Q: What are the two sequences?

A: The target is a HIT family protein from Streptomyces coryli: MTACVFCSIAAGHTPAEIVREWPDALAIRPRSGGVNAGHLLVLPRTHVQDAGDNLEVTAAVMRRAAELLAEHPAANLITSKGAEATQTVYHLHVHVVPRQADDGLPLPWTPQHAARNGA

The starting design is a 73-residue minibinder: SNIFNTPEGKILRKILETMFLAVGERYGSLREQLKKAREKGESQGIVKSLERKISILARILEVLIDMLTPYPY

Structure prediction before any mutation:
């Protein structure tokens, strides 16, 4: 049996800063503080590995992430599959990242990503 | 380097995962006891004793997460 920190959080077996709860999902603050003050993670209570694993679970999680997105004038929703996409916890989660002009956060098409970022 | 990529490291990871799950179950049980104690209006002494135990287990869980997840969420 492989331990999953997000399953443990959803079961109430590990502390987390839970910002929002739904019957099928929860929103938490990233343990390491995230990339900015409004950064949240939305994750299903059901364990699925990534957004491609169970499309109905993904649809439900994306609905909850969109509820949070709607609260911001600008934000990104980002979810990753696999180590090459920087996934480190293999339980589906969607980053909700509020954005502001000149906040310096890179995206694949921004010029700062073309520079070698500490690899 | 991932210390867990050797045969010895895989054994260590399994041990840590087992501890994480076991401590987590105790933590969750105490959280349910605290919820019930508050609902029943138990004494502040009982409530604070549960809170202290929960706090200790939370700190243990954070150490285990740090060891098991070198790039935490």
């Amino acid at each position: 049996m492989t331990a999953c920190v997000f399953c443990s959080i959803a079961a109430g077996h590990t502390p987390a800063e839970i910002v929002r709860e739904w019957p099928d999902a929860l929103a938490i603050r990233p343990r390491s503080g995230g990339v900015n003050a409004g950064h949240l993670l939305v994750l299903p209570r059901t364990h699925v590995q990534d957004a491609g694993d169970n499309l109905e679970v993904t649809a439900a999680v994306m609905r909850r992430a969109a509820e949070l997105l709607a609260e911001h004038p600008a934000a990104n929703l980002i979810t990753s599959k696999g180590a090459e996409a920087t996934q480190t916890v293999y339980h589906l989660h969607v980053h909700v990242v509020p954005r502001q002009a000149d906040d310096g956060l890179p995206l694949p098409w921004t010029p700062q990503h073309a520079a070698r970022n500490g690899a | 380097s991932n210390i867990f990529n050797t045969p010895e490291g895989k054994i260590l990871r399994k041990i840590l995962e087992t501890m994480f799950l076991a401590v987590g179950e105790r933590y969750g049980s105490l959280r349910e006891q605290l919820k019930k104690a508050r609902e029943k209006g138990e004494s502040q002494g009982i409530v604070k004793s549960l809170e202290r135990k929960i706090s200790i287990l939370a700190r243990i869980l954070e150490v285990l997460i740090d060891m098991l997840t070198p790039y935490p969420y």

Q: Where do they meet?

A: The binder's first helix lies along the target's N-terminal stretch, M1 to P15. Its second helix reaches target V5, P15 and R31, and its tail loop extends toward target T88 and V89. All structures and binding effects here come from computation, and none is measured.

Q: The first mutant is binder E62D/D66S/T69W. In the second helix, E62 hydrogen-bonds to target R31 and D66 forms a salt bridge with it; T69, in the tail, has no lasting contact. What happens?

A: Predicted affinity rises, and this becomes the running best. D62 takes over the salt bridge, S66 hydrogen-bonds to R31, and W69 lies against target A3, C4, V5 and V89. The large indole plausibly covers a nonpolar patch that threonine leaves bare, though the edits share the credit.

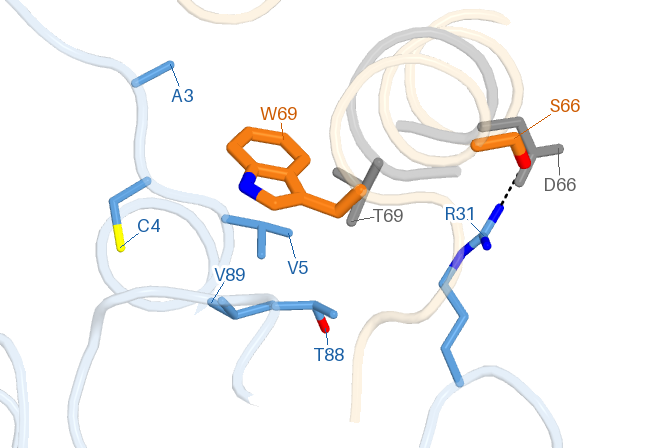
T69W and D66S beside target A3, C4, V5, R31 and V89, with old side chains gray, new ones orange and target residues blue. In every panel, a dashed line is a polar contact in that particular model; the text counts only contacts that most of the models share.

Q: Building on that, what about G24H/Y27N/W69F/Y73L? Y27 rests on target H13, T14 and P15, and W69 on its patch. G24 grazes target H13, and Y73 only brushes target F6, P30 and L41 in this model.

A: Predicted affinity falls sharply, and no reliable binding pose emerges. Shrinking three aromatic residues together may remove too much packing surface.

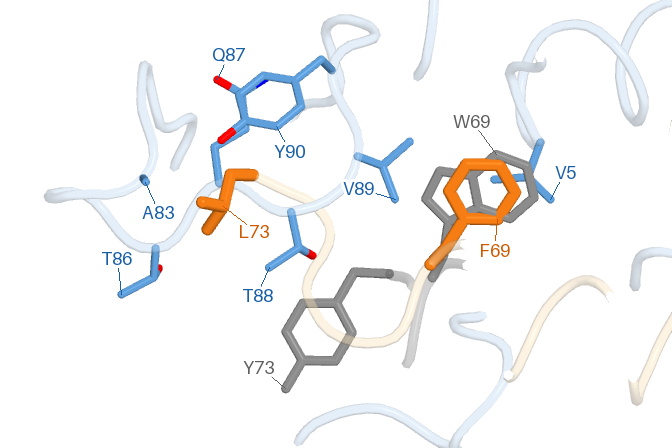
Y73L and W69F, overlaid on the earlier pose, near target V5, T88 and V89.

Q: And E17F/Y27D/L61K/S66K? E17 touches target A3, Y27 covers target H13 to P15, L61 skims that same loop, and S66 bonds to target R31.

A: This is predicted to be strongly deleterious, with the binder's placement uncertain. Losing the Y27 ring and putting a lysine beside positively charged R31 are both plausible causes.

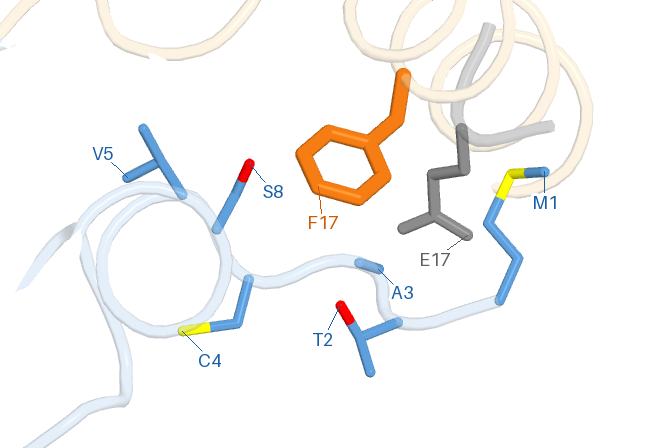
E17F near target M1, A3 and V5.

Q: Next is F20W/L21V/G24A/Y71L. F20 sits on target A3, V5 and S8, and L21 on target M1 and A3; G24 and Y71 lightly touch target H13 and T88, respectively.

A: Predicted affinity falls a long way. W20 adds a hydrogen bond to target T14 and A24 meets H13, but V21 scarcely reaches A3 and L71 makes no stable contact. Binder W69 also loses target A3 and C4, so the bulkier ring at 20 may be disturbing its neighbors.

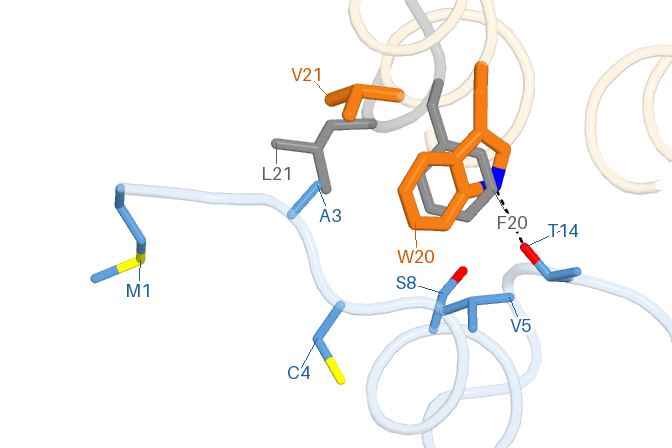
F20W and L21V beside target M1, A3, V5 and T14.

Q: What about L21N/W69P/Y71D/P72N? L21 and W69 share target A3, Y71 brushes target T88, and P72 has no regular partner.

A: The set is predicted to be highly deleterious and yields no dependable pose. Removing two hydrophobic side chains from the target's N-terminal patch is a likely reason.

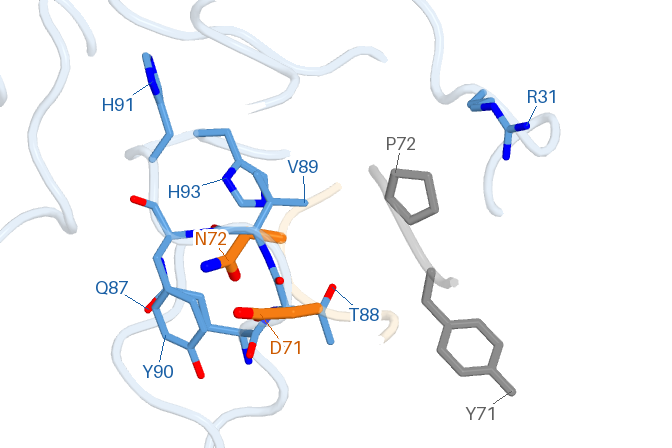
P72N and Y71D, overlaid on the earlier pose, near target R31, T88 and V89.

Q: How does E17I/Y71R/Y73R fare? E17 touches target A3, Y71 grazes target T88, and Y73 grazes target F6, P30 and L41.

A: Predicted affinity falls steeply. I17 still touches A3, both arginines hydrogen-bond to T88, and R73 also reaches target T86 and H93. Binder S66, however, loses its bond to target R31. The charged tail seems to settle elsewhere, at a cost its new bonds do not repay.

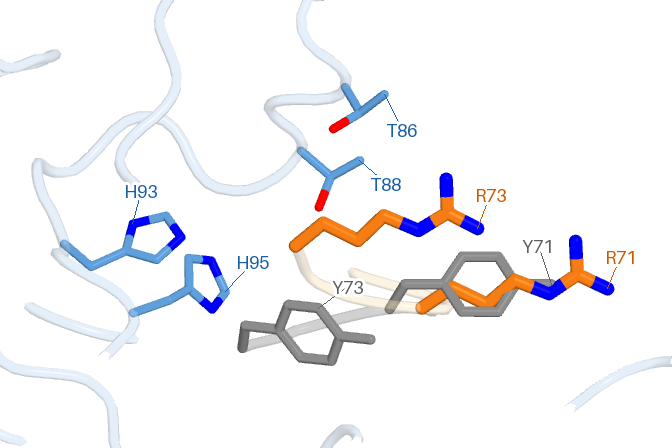
Y73R and Y71R near target T86, T88 and H93, with the old binder overlaid on the new pose.

Q: And K14R/E17D/I65R? In the first helix, K14 skims target M1 and E17 touches target A3; in the second, I65 lies on target V5 and R31.

A: It is predicted to be about neutral, so the running best stays. R14 has no lasting contact, D17 touches target T2 and A3, and R65 keeps both partners. Arginine's long aliphatic stem may stand in for isoleucine, despite the like charge of R31.

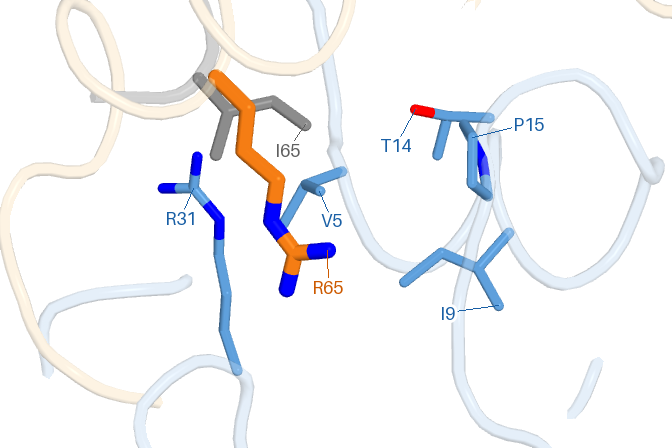
I65R beside target V5 and R31.

Q: What does K14S/F20M/L21M do? K14 brushes target M1, F20 covers target A3, V5 and S8, and L21 covers target M1 and A3.

A: Predicted affinity falls. S14 loses touch, M20 makes only glancing contacts, and M21 keeps A3 but loses M1. Flexible methionines apparently fit this surface less well, hydrophobic though they are.

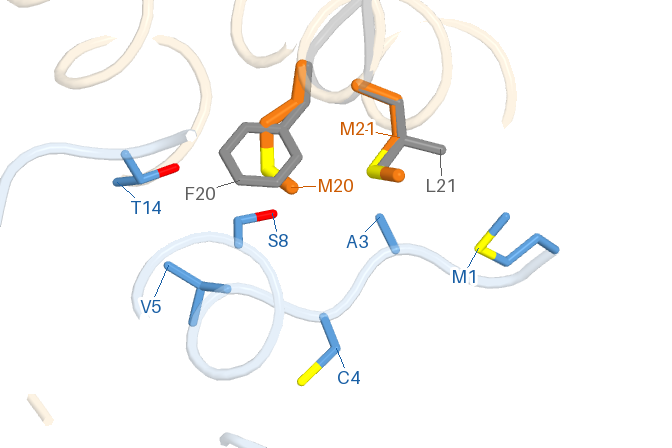
F20M and L21M beside target M1, A3, V5 and S8.

Q: Then E17M/E25A/A58W/W69F? E17 touches target A3, E25 and A58 graze target H13 and P15, respectively, and W69 spans target A3, C4, V5 and V89.

A: Predicted affinity falls heavily. M17 and A25 keep similar contacts and W58 settles on P15, but F69 retains only V5. A single ring may be too small to span that patch.

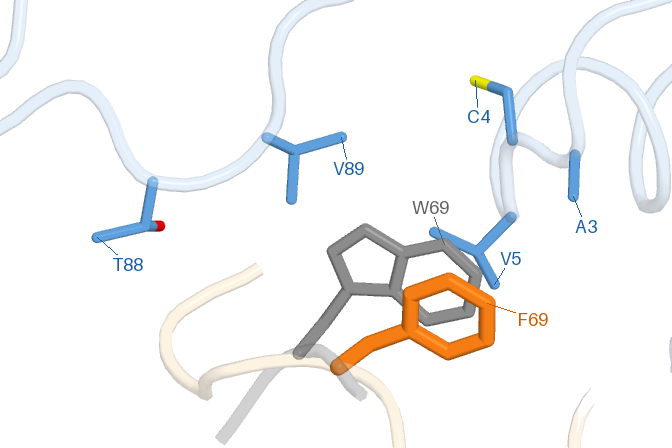
W69F beside target A3, C4, V5 and V89.

Q: What about E25Q/Y27A/D62Q? E25 skims target H13, Y27 rests on target H13 to P15, and D62 pairs with target R31.

A: These edits are predicted to be strongly deleterious. Q25 leans on H13, but A27 hardly reaches the loop. Uncharged Q62 cannot form the salt bridge, and binder S66 loses R31 too, although binder W69 gains a backbone hydrogen bond to it. Either the missing ring or the missing charge could be responsible.

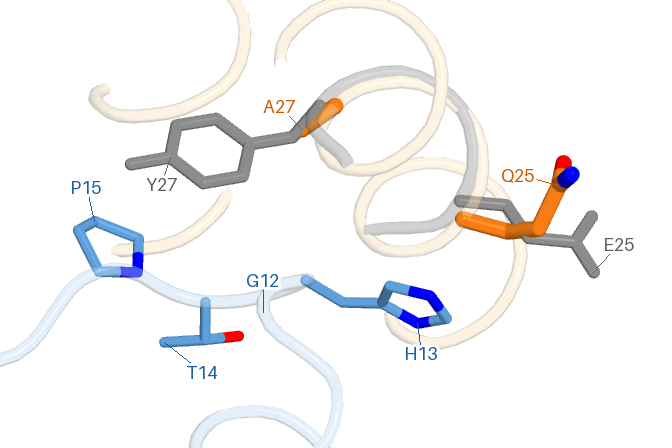
Y27A and E25Q beside target H13, T14 and P15.

Q: And L21I/L61M/I65L/Y71W? L21 lies on target M1 and A3, and I65 on target V5 and R31; L61 skims target H13 to P15, and Y71 target T88.

A: Predicted affinity falls. M61 packs against T14 and P15, L65 adds T14, and W71 remains peripheral. I21 only grazes its partners, which suggests that leucine's shape matters there.

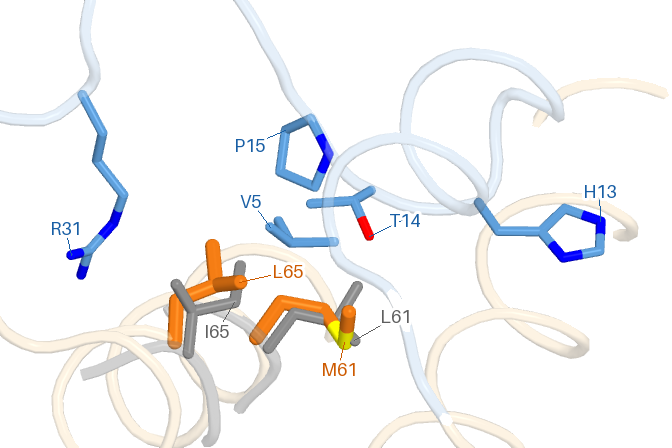
I65L and L61M beside target V5, T14, P15 and R31.

Q: Next, E17K/E25D/I65M/Y73F. E17 touches target A3, E25 grazes target H13, I65 lies on target V5 and R31, and Y73 brushes target F6, P30 and L41.

A: The combination is predicted to be deleterious. K17 keeps A3, D25 hydrogen-bonds to H13, M65 adds target P15, and F73 stays loosely placed. The contacts offer no clear explanation.

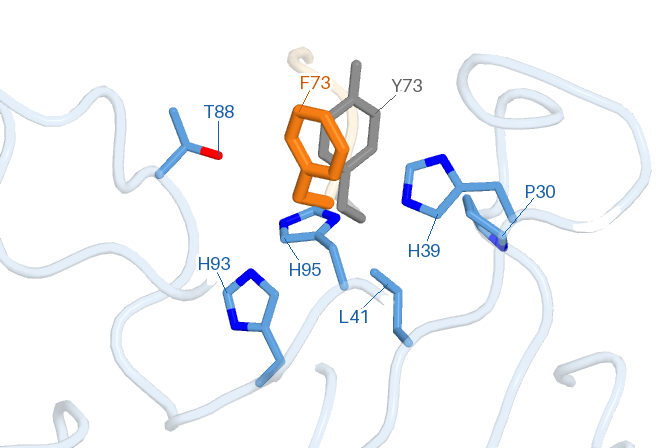
Y73F near target P30, L41 and T88.

Q: How about E25L/G28L/P72L? E25 and G28, in the first helix, just reach target H13, G28 also skims target G12, and P72 has no consistent contact.

A: Predicted affinity falls substantially. Yet L25 and L28 both press on H13, and L72 meets target V5, F6, R31 and V89. The contacts do not account for the loss, and evidently more of them need not mean a better fit.

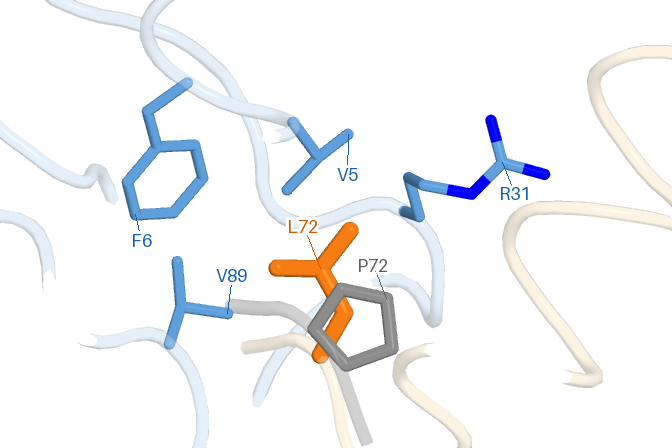
P72L beside target V5, F6, R31 and V89.

Q: And G24F/E25D/I65S/P72A? G24 and E25 graze target H13, I65 covers target V5 and R31, and P72 makes no steady contact.

A: This is predicted to be severely deleterious, with no trustworthy pose. Phenylalanine may not fit where glycine faces the target, and serine gives up the nonpolar surface at 65.

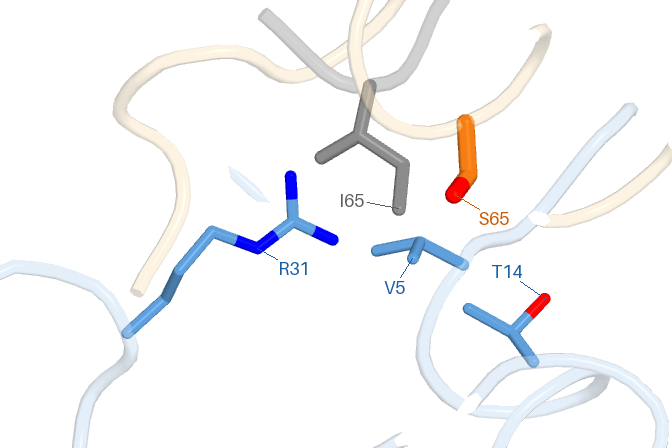
I65S near target V5, T14 and R31.

Q: What of K14E/E32Q/Y71D/P72E? K14 brushes target M1 and Y71 target T88, while E32 and P72 have no regular partners.

A: Predicted affinity is essentially unchanged, and the running best stands. E14 and Q32 stay clear of the target, D71 grazes T88, and E72 skims target R31, S32, T88 and V89. These positions appear to tolerate polar replacements.

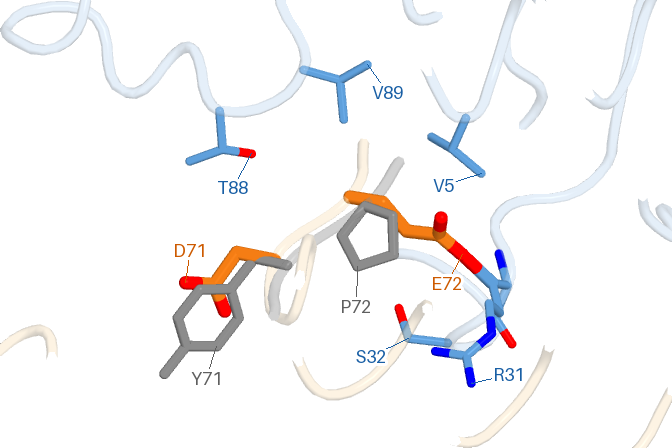
P72E and Y71D near target R31, S32 and T88.

Q: And W69T/Y71D/P72N? W69 covers target A3, C4, V5 and V89, Y71 brushes target T88, and P72 has no lasting contact.

A: Predicted affinity falls. N72 gains a hydrogen bond to target R31 and D71 still grazes T88, but T69 scarcely reaches V5. Uncovering the nonpolar patch probably outweighs the new bond.

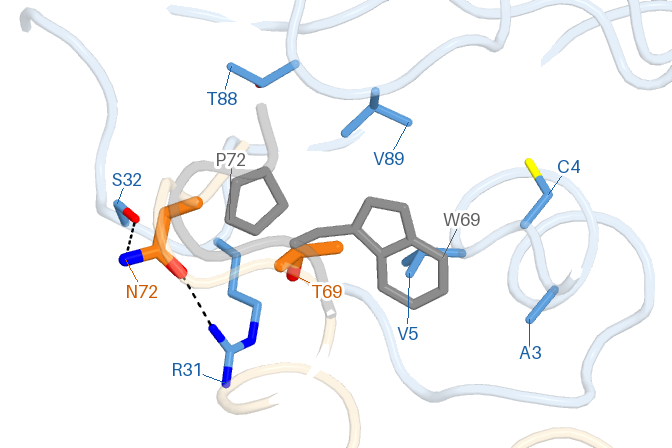
W69T and P72N beside target A3, V5, R31 and V89.

Q: What about R13K/L61I/Y71D/P72N? R13 and P72 lack steady partners, L61 skims target H13 to P15, and Y71 brushes target T88.

A: It is predicted to be beneficial and becomes the running best. K13 stays out of contact, I61 packs on T14 and P15, and D71 on T88. N72 hydrogen-bonds to target R31 and touches target S32, while binder Y73 gains target I9. A snugger second helix and a better-seated tail may both contribute. The same two tail edits accompany predicted losses in mutants lacking W69, so they may depend on it.

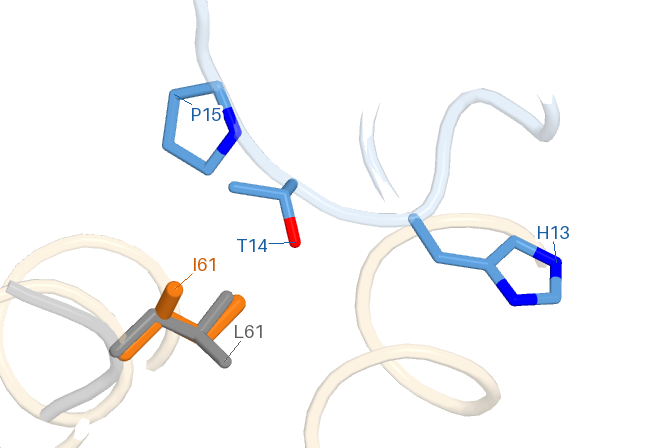
L61I beside target H13, T14 and P15.

Q: Which design is best overall?

A: That one, which carries R13K/L61I/E62D/D66S/T69W/Y71D/P72N relative to the start. Its predicted affinity is far higher than the starting design's, and its interface is modelled with confidence: SNIFNTPEGKILKKILETMFLAVGERYGSLREQLKKAREKGESQGIVKSLERKISILARIIDVLISMLWPDNY

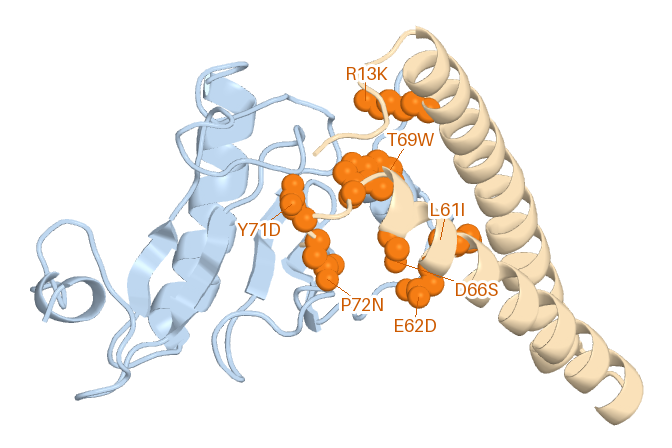
The final complex, target pale blue and binder pale orange, with side chains that differ from the start as orange spheres.

Q: So what does this target want from a binder?

A: The predictions favor well-fitted hydrophobic cover for the target's N-terminal stretch: binder F20 and L21 over M1, A3, V5 and S8, and W69 bridging to V89. They favor an aromatic Y27 and aliphatic I61 against target T14 and P15, and a side chain with nonpolar length at binder 65. Target R31 is best met by an acid at 62 and hydrogen-bonding partners at 66 and 72. In the final model, binder Y73 lies on target V5, F6, I9 and V89 and pairs its backbone with R31 and S32.

Binder positions 14, 32 and 71 look tolerant. The predictions argue against shrinking Y27 or W69, swapping F20, L21 or Y73, removing the charge at 62, and enlarging G24 or G28. Because every mutant combines several edits, each of these preferences remains an inference.